The target is a thioredoxin-like protein from Hyphomicrobiales, and the sequence used here may be a single domain of it.

Target sequence: MRAMAAELIVFERDGCPWCQRWNREVGAVYDKTDEAKRLPLRRVNLDRGTAQGLRLDMPVRFTPTFVVVDQDREVGRITGYINDDTFWGLLGTLIAKLPPPVAESSVSAIQR

The binder is an antibody Fv, numbered sequentially along each chain.

Starting sequences: VH: EVQLVESGGGLVQPGGSLRLSCAASGFELELYFIHWVRQAPGKGLEWVASIVLGYDIISYADSVKGRFTISADTSKNTAYLQMNSLRAEDTAVYYCARSRRYGLAYWGQGTLVTVSS VL: DIQMTQSPSSLSASVGDRVTITCRASQSVSARLAWYQQKPGKAPKLLIYSATKLQSGVPSRFSGSRSGTDFTLTISSLQPEDFATYYCQQYFGGPGTFGQGTKVEIK

Here is the predicted structure of the unmutated complex.
Amino acid sequence: MRAMAAELIVFERDGCPWCQRWNREVGAVYDKTDEAKRLPLRRVNLDRGTAQGLRLDMPVRFTPTFVVVDQDREVGRITGYINDDTFWGLLGTLIAKLPPPVAESSVSAIQR
Amino acid sequence: EVQLVESGGGLVQPGGSLRLSCAASGFELELYFIHWVRQAPGKGLEWVASIVLGYDIISYADSVKGRFTISADTSKNTAYLQMNSLRAEDTAVYYCARSRRYGLAYWGQGTLVTVSS
Amino acid sequence: DIQMTQSPSSLSASVGDRVTITCRASQSVSARLAWYQQKPGKAPKLLIYSATKLQSGVPSRFSGSRSGTDFTLTISSLQPEDFATYYCQQYFGGPGTFGQGTKVEIK
């Protein structure tokens, strides 16, 4: 049985300056964020592999490229990295396209 | 210091057109979300449109889609809101704001648009 | 769309009172919620960001809290300059939806 969770996929390459900048500013702390709880990060290095089992709307041609997938199907993407403020804003708009998380109903029993 | 200054508001008849400007200083406008937020007299805040020019991404509220166009000119570091087919319910103070991860930290002073016969 | 239900619509209070304003999001917005103060004729002013963090220059009598999708702005001891309208805003997904506002008036 396989969990059909949404995830964020970052496509990167070795020696990519904007990939390195994103990793310093966002990637280093991403797993600690509320966004990561909704969208666990998956890394694909185009120099060392391919994005098997994903139905992308188009090939990835730039690095970094960020793709939100749900049930292995692309929901949307962010091509390139400019700064952390804009990255988080764009990711937020993609998260808004996802269905509400189901697990939150099981937490309601922790009433105040 | 980050500043946003709106201009171009005024009195216009229903069905008319008006173009608002948001002049930015202290940052490169194309690198950030720029929003237009309006407030009808005595009412609350309503998001109208957003642009991130560096990603070529634009979005509109349903109430203005097809009538309003947001754009930006990097050489002037200025965003614009072209408002066509204006209606009385478009009467409001229009604010330009820059978002960041922490909400709308930077606001202009607003410019009043009045749509009346 | 993420709807923000703000309450109360208005309240009357005296200088020195503890004031509490709430917002409920229709779904999770994580901690991506802001509180604004607006005085007549002025642009909104950011008070609280990330649900609980105080913006620079804002007095410490203002505080924010979060429990799931419920968010609270508290003014611990109301001052004369605090009579204003307050708005919450989610900025996690979509175009940044606002609550309808809470007017705080002098009793």

The site centres on a target helix running from about D85 to A96, flanked by the strand and loop from I78 to N83 and by the acidic pair D34 and E35. At the start, VH covers the helix and loop, while VL lies toward the acidic pair. All structures here are computed, and each mutation's effect is inferred from the modelled interface rather than measured.

VL G94D leaves predicted binding about the same. The glycine, in CDR-L3, only grazes target G92 and T93, and the aspartate finds no lasting partner. The parent sequence stays as it is.

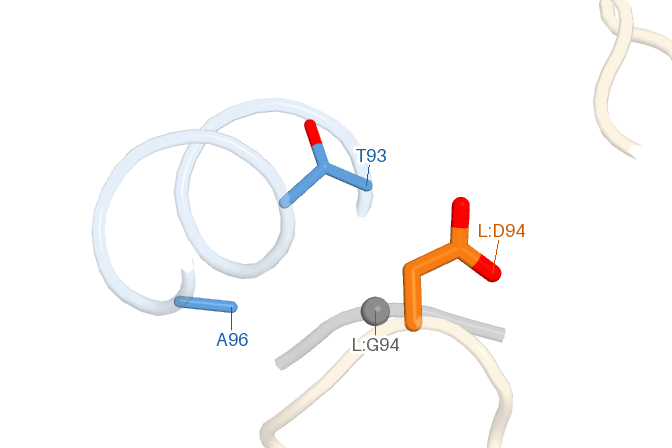
VL G94D near target T93 and A96, with the old side chain in gray, the new one in orange and target residues in blue. In every panel, a dashed line is a polar contact in that particular model; the description keeps to bonds found in a majority of the models.

VH R101F with VL F92V also makes little predicted difference. VH R101, in CDR-H3, gives up a salt bridge to target E35 and packing on W88; the phenylalanine rests instead on D84 and D85, with a backbone hydrogen bond to D85. The smaller VL valine loses touch with target E35 and I95. Meanwhile VH Y102 gains a hydrogen bond to E35, which may offset these losses. Neither mutation is kept.

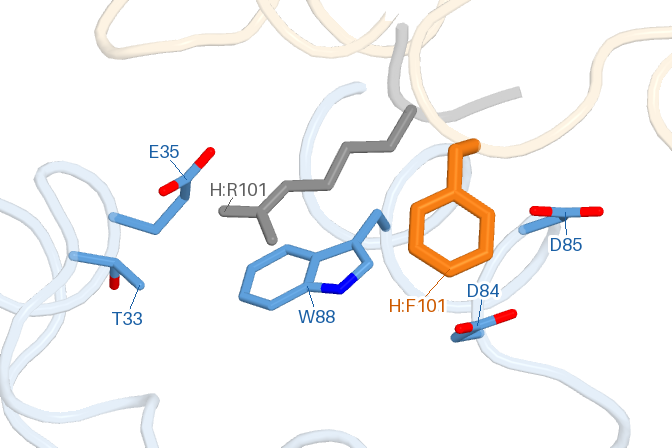
VH R101F with target E35, D84, D85 and W88.

VH R100V is predicted to boost binding. This CDR-H3 arginine both packs against target D85 and forms a salt bridge with it, whereas valine keeps only the packing. The charge pair is evidently dispensable, perhaps because VH R98 already pairs with D85 at the start and a compact side chain costs less to hold still. V100 enters the parent sequence.

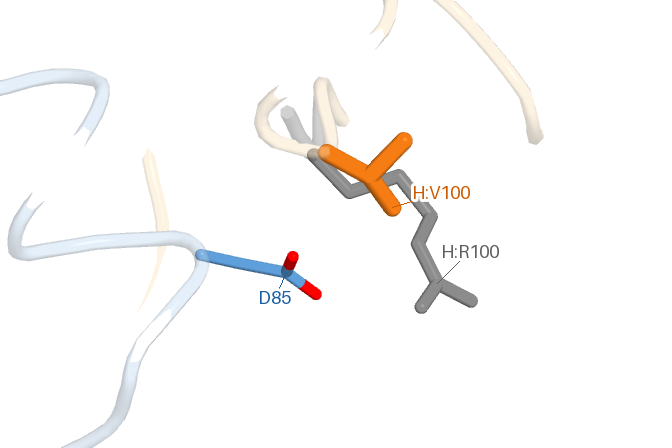
VH R100V beside target D85.

VH F33H brings a large predicted loss. The phenylalanine, in CDR-H1, lies on target G89 and L90, where the glycine leaves room for a ring to approach the helix. Histidine is smaller and more polar, and probably suits this nonpolar patch poorly, though the mutant cannot be placed reliably enough to inspect. F33 stays.

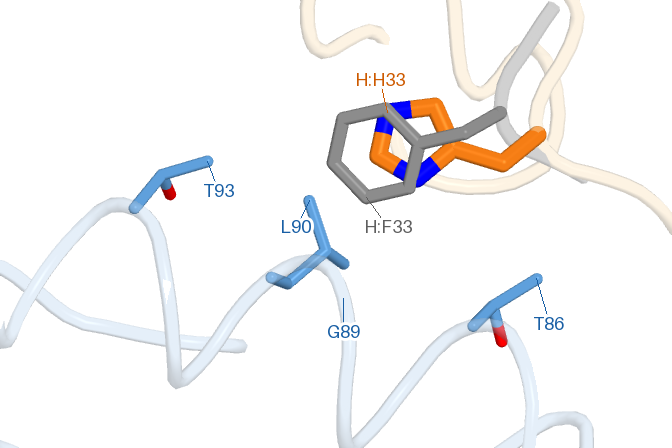
VH F33H facing target T86, G89, L90 and T93.

With VL R32M, predicted binding is improved. The CDR-L1 arginine's salt bridge to target E35 is exchanged for methionine packing on G92 and I95, and VL F92 gains contact with target A96. A flexible hydrophobic side chain seems to serve this end of the helix better than an extra charge aimed at E35. M32 is carried forward.

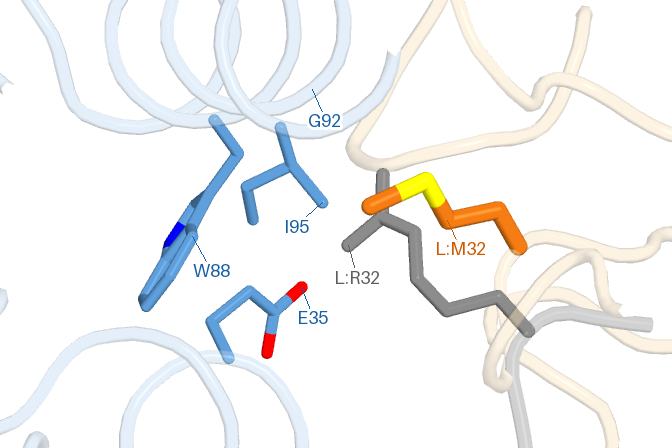
VL R32M among target E35, W88, G92 and I95.

Combining VH V100K and R101A is predicted to diminish binding sharply. In the parent sequence, V100 packs on target D85, while R101 pairs with E35, lies against W88 and hydrogen-bonds to D85 through its backbone. The mutant has no dependable binding geometry. Losing the arginine's reach is a plausible cause, but the lysine may share the blame, and both are discarded.

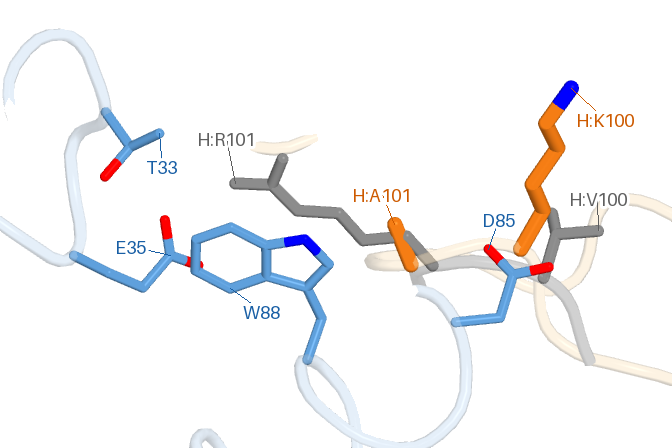
VH R101A and V100K with target E35, D85 and W88.

VH L31W gives a predicted gain. Like the leucine, this CDR-H1 tryptophan packs on target I82 and makes backbone hydrogen bonds to N83 and T86. Nearby, VH F33 picks up target T86 and VH Y55 loses its packing on I82. These small shifts do not clearly explain the gain. The parent sequence takes W31.

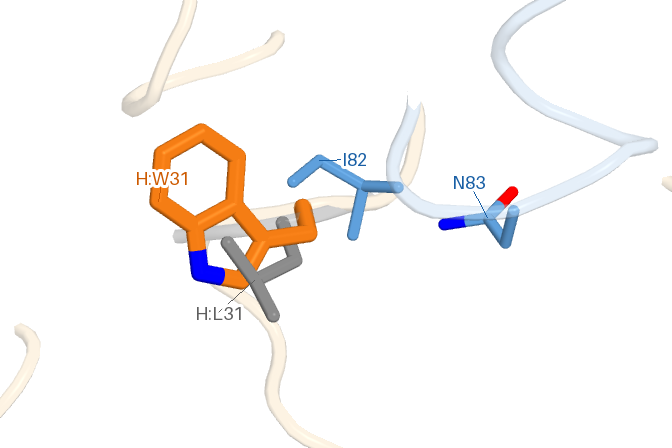
VH L31W next to target I82 and N83.

Predicted binding is reduced by VH Y102F. The CDR-H3 tyrosine hydrogen-bonds to target E35 and the backbone of W88, and packs on W88 and G92. Phenylalanine lacks only the hydroxyl, yet holds no stable contact, suggesting that the hydroxyl anchors the whole ring. VH Y32 gains packing on target D85, but VH F33 loses T86 and VL M32 loses G92. The tyrosine is retained.

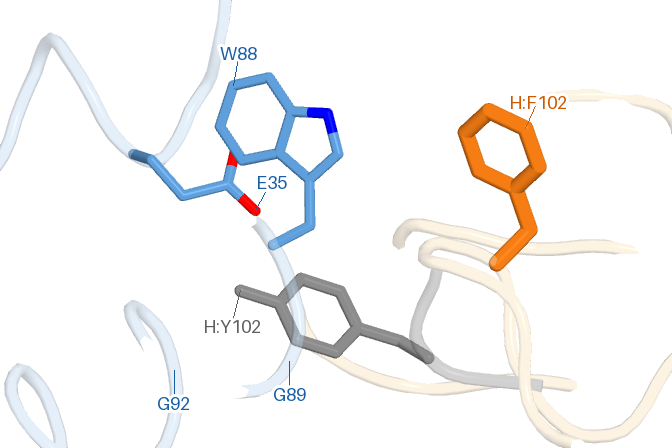
VH Y102F with target E35, W88, G89 and G92.

VH Y102K is likewise a predicted loss. Lysine could in principle pair with target E35, but it merely brushes D85 and replaces none of the tyrosine's contacts. The neighbours rearrange: VH V100 moves from target D85 to G89, VH R101 loses its backbone bond to D85, and VL M32 leaves G92, while VL A31 gains a backbone bond to D34. The position appears to need ring and hydroxyl together, and Y102 stays.

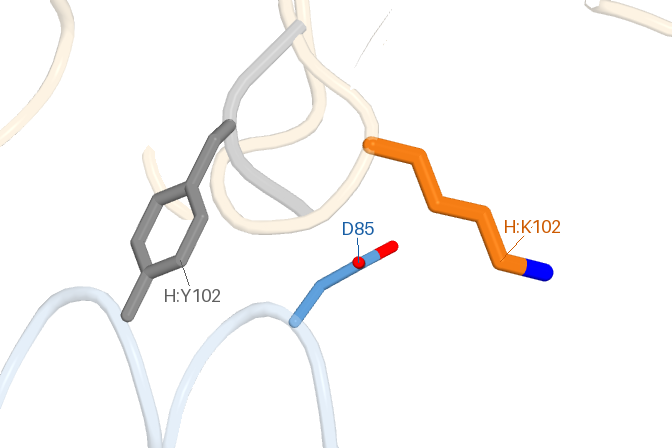
VH Y102K near target D85, with the old binder superimposed on the new pose.

VH R101F, now made alone, is predicted to diminish binding greatly. The arginine's contacts with target E35, D85 and W88 give way to a complex too uncertain to interpret. The same mutation was tolerated earlier alongside VL F92V, when VH R100 and VL R32 were still present. With those arginines gone, R101 may have become much harder to spare, and it remains in the parent sequence.

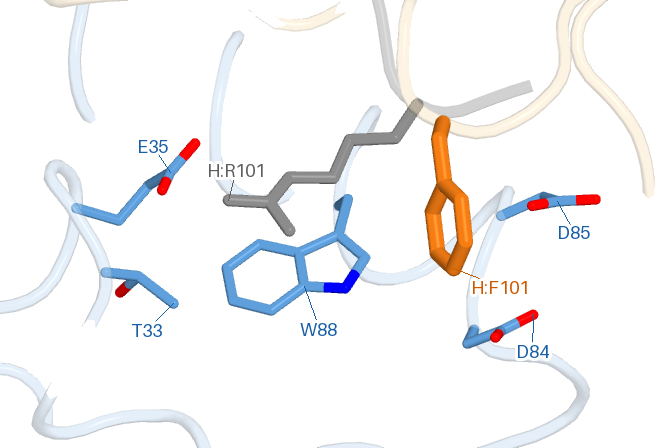
VH R101F among target T33, E35, D84, D85 and W88.

Pairing VH R101A with VL A31N produces a large predicted loss. The VH alanine keeps the backbone hydrogen bond to target D85 but cannot reach E35 or W88. In CDR-L1, the asparagine packs on target D34 just as the alanine does. The contacts therefore point to the missing arginine side chain, although neither mutation is isolated. Neither is adopted.

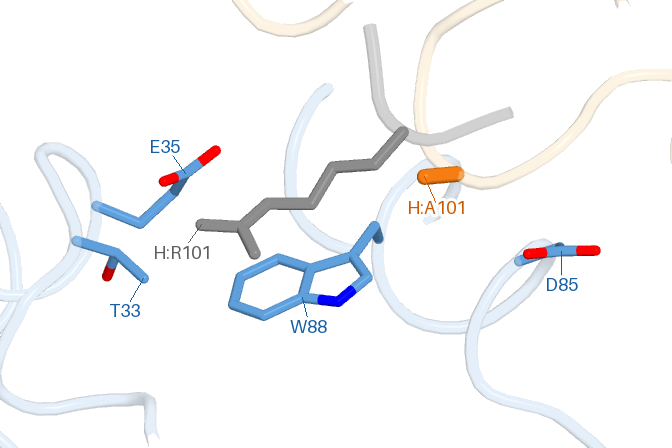
VH R101A with target E35, D85 and W88.

VH S99Q together with VL F92Y improves predicted binding. The CDR-H3 serine barely reaches target D85, and glutamine adds only a glancing contact with G89. The VL tyrosine keeps the phenylalanine's packing on target A96 but not on I95, and VH Y55 loses contact with T86. Nothing here accounts for the gain or assigns it to one mutation. Both join the parent sequence.

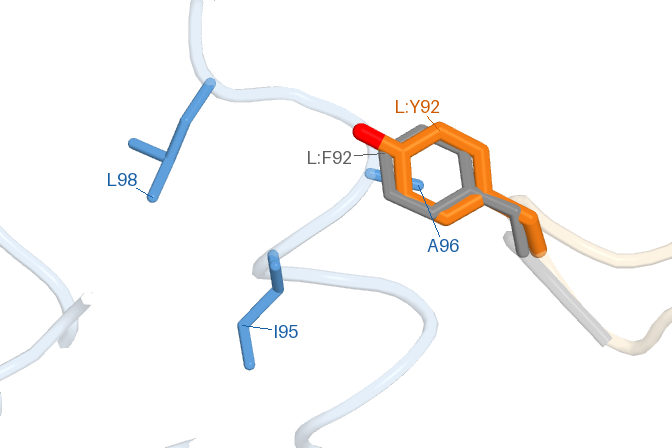
VL F92Y beside target I95, A96 and L98.

VH W31D plus VH V52L is predicted to boost binding. Aspartate preserves the packing on target I82 and the backbone bonds to N83 and T86, so these contacts survive very different side chains. In CDR-H2, valine hardly reaches target T86, whereas the longer leucine packs on T86 and L90. VH Y55 regains I82, VH Y102 adds packing on E35 and VL A31 on D34, while VH F33 loses T86 and VH R98 loses its salt bridge to D85. Better filling beside L90 is a reasonable explanation, but the pair is only tested together. Both are carried forward.

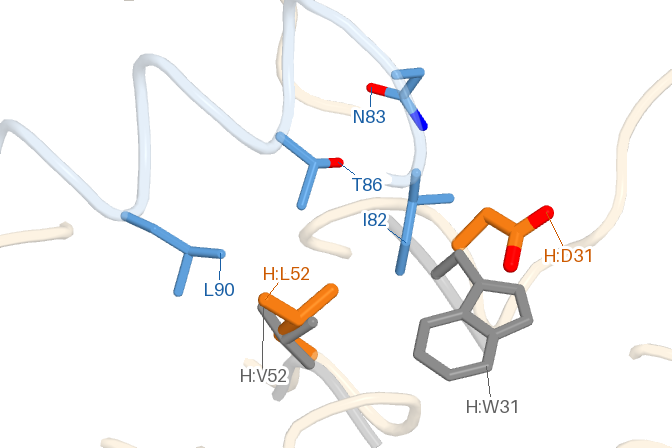
VH W31D and V52L with target I82, N83, T86 and L90.

After VL K53S, predicted binding is essentially unchanged. Neither side chain at this CDR-L2 position engages the target. Elsewhere, VH Y32 and R98 gain contacts with target D85 and VH Y102 loses packing on W88, to no clear net effect. The parent sequence keeps K53.

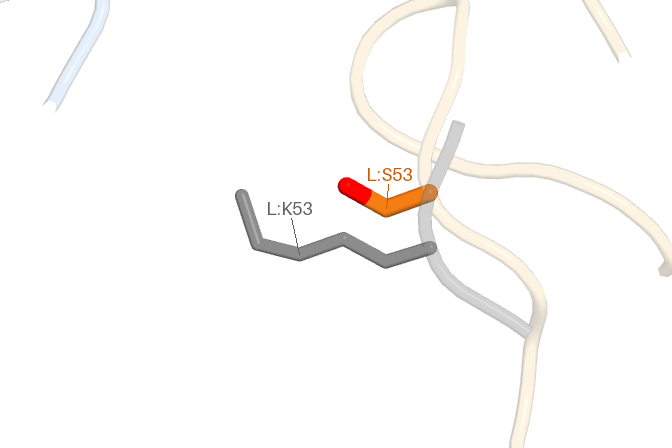
VL K53S, with no target residue close enough to be drawn.

VH Y32S with VH Y55T greatly reduces predicted binding. Y32, in CDR-H1, packs on target N83. Y55, in CDR-H2, covers target I78, I82 and L90 and hydrogen-bonds to the backbone of T79 and G80. The small replacements probably cannot span these surfaces, and the model finds no convincing placement for the mutant. Y55 has more to lose, but the effects are not separable. Both tyrosines stay.

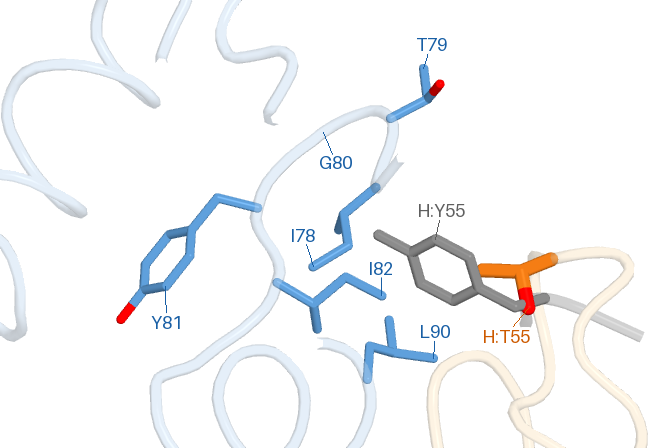
VH Y55T with target I78, T79, G80, I82 and L90.

VH Y32H with VH L52Y results in a steep predicted loss. Histidine only skims target N83 and T86, where the tyrosine packs on N83. The new tyrosine at VH 52 still contacts target T86 and L90, but VH Y55 loses I82 and VL M32 loses G92. The larger ring may crowd the interface, the histidine may loosen it, or both. The pair is dropped.

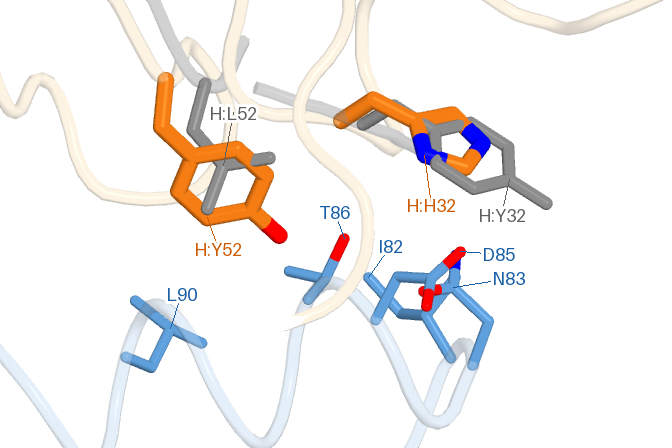
VH L52Y and Y32H with target I82, N83, D85, T86 and L90.

The best design overall carries VH L31D, V52L, S99Q and R100V with VL R32M and F92Y. It is predicted to bind far better than the starting Fv, with a confidently modelled interface that also includes a hydrogen bond from VL S28 to target E104.

Final sequences: VH: EVQLVESGGGLVQPGGSLRLSCAASGFELEDYFIHWVRQAPGKGLEWVASILLGYDIISYADSVKGRFTISADTSKNTAYLQMNSLRAEDTAVYYCARQVRYGLAYWGQGTLVTVSS VL: DIQMTQSPSSLSASVGDRVTITCRASQSVSAMLAWYQQKPGKAPKLLIYSATKLQSGVPSRFSGSRSGTDFTLTISSLQPEDFATYYCQQYYGGPGTFGQGTKVEIK

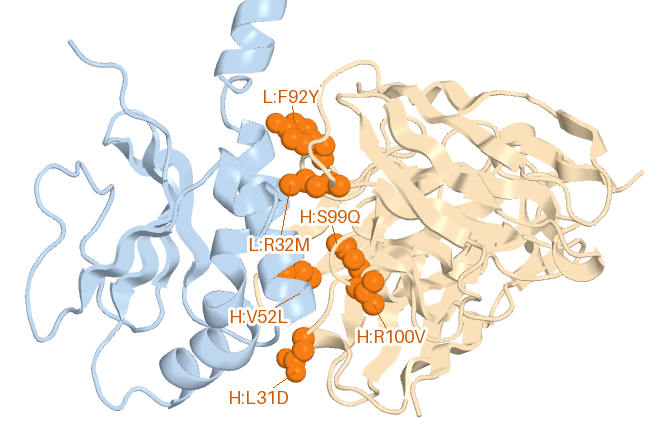
The final complex, with the target in pale blue, the binder in pale orange and side chains that differ from the start as orange spheres.

The predictions favor nonpolar coverage of the target helix, held in place by well-positioned polar contacts. That means phenylalanine at VH 33 over G89 and L90, and methionine at VL 32 against G92 and I95. Around target E35 and W88, they favor arginine at VH 101 and tyrosine at VH 102, each combining packing with a polar bond. VH 31 holds N83 and T86 through its backbone and accepts varied side chains. Tyrosines at VH 32 and 55, leucine at VH 52 and tyrosine at VL 92 are also favored, though only on evidence from paired mutations.

The changes to avoid are histidine at VH 33, loss of the hydroxyl or ring at VH 102, and removal of VH R101 once the nearby arginines are gone. Acidic target residues do not all call for more positive charge, since uncharged side chains outperform arginine at VH 100 and VL 32 in these predictions. The substitutions tried at VL 53 and 94, which have little or no contact with the target, offer no predicted benefit.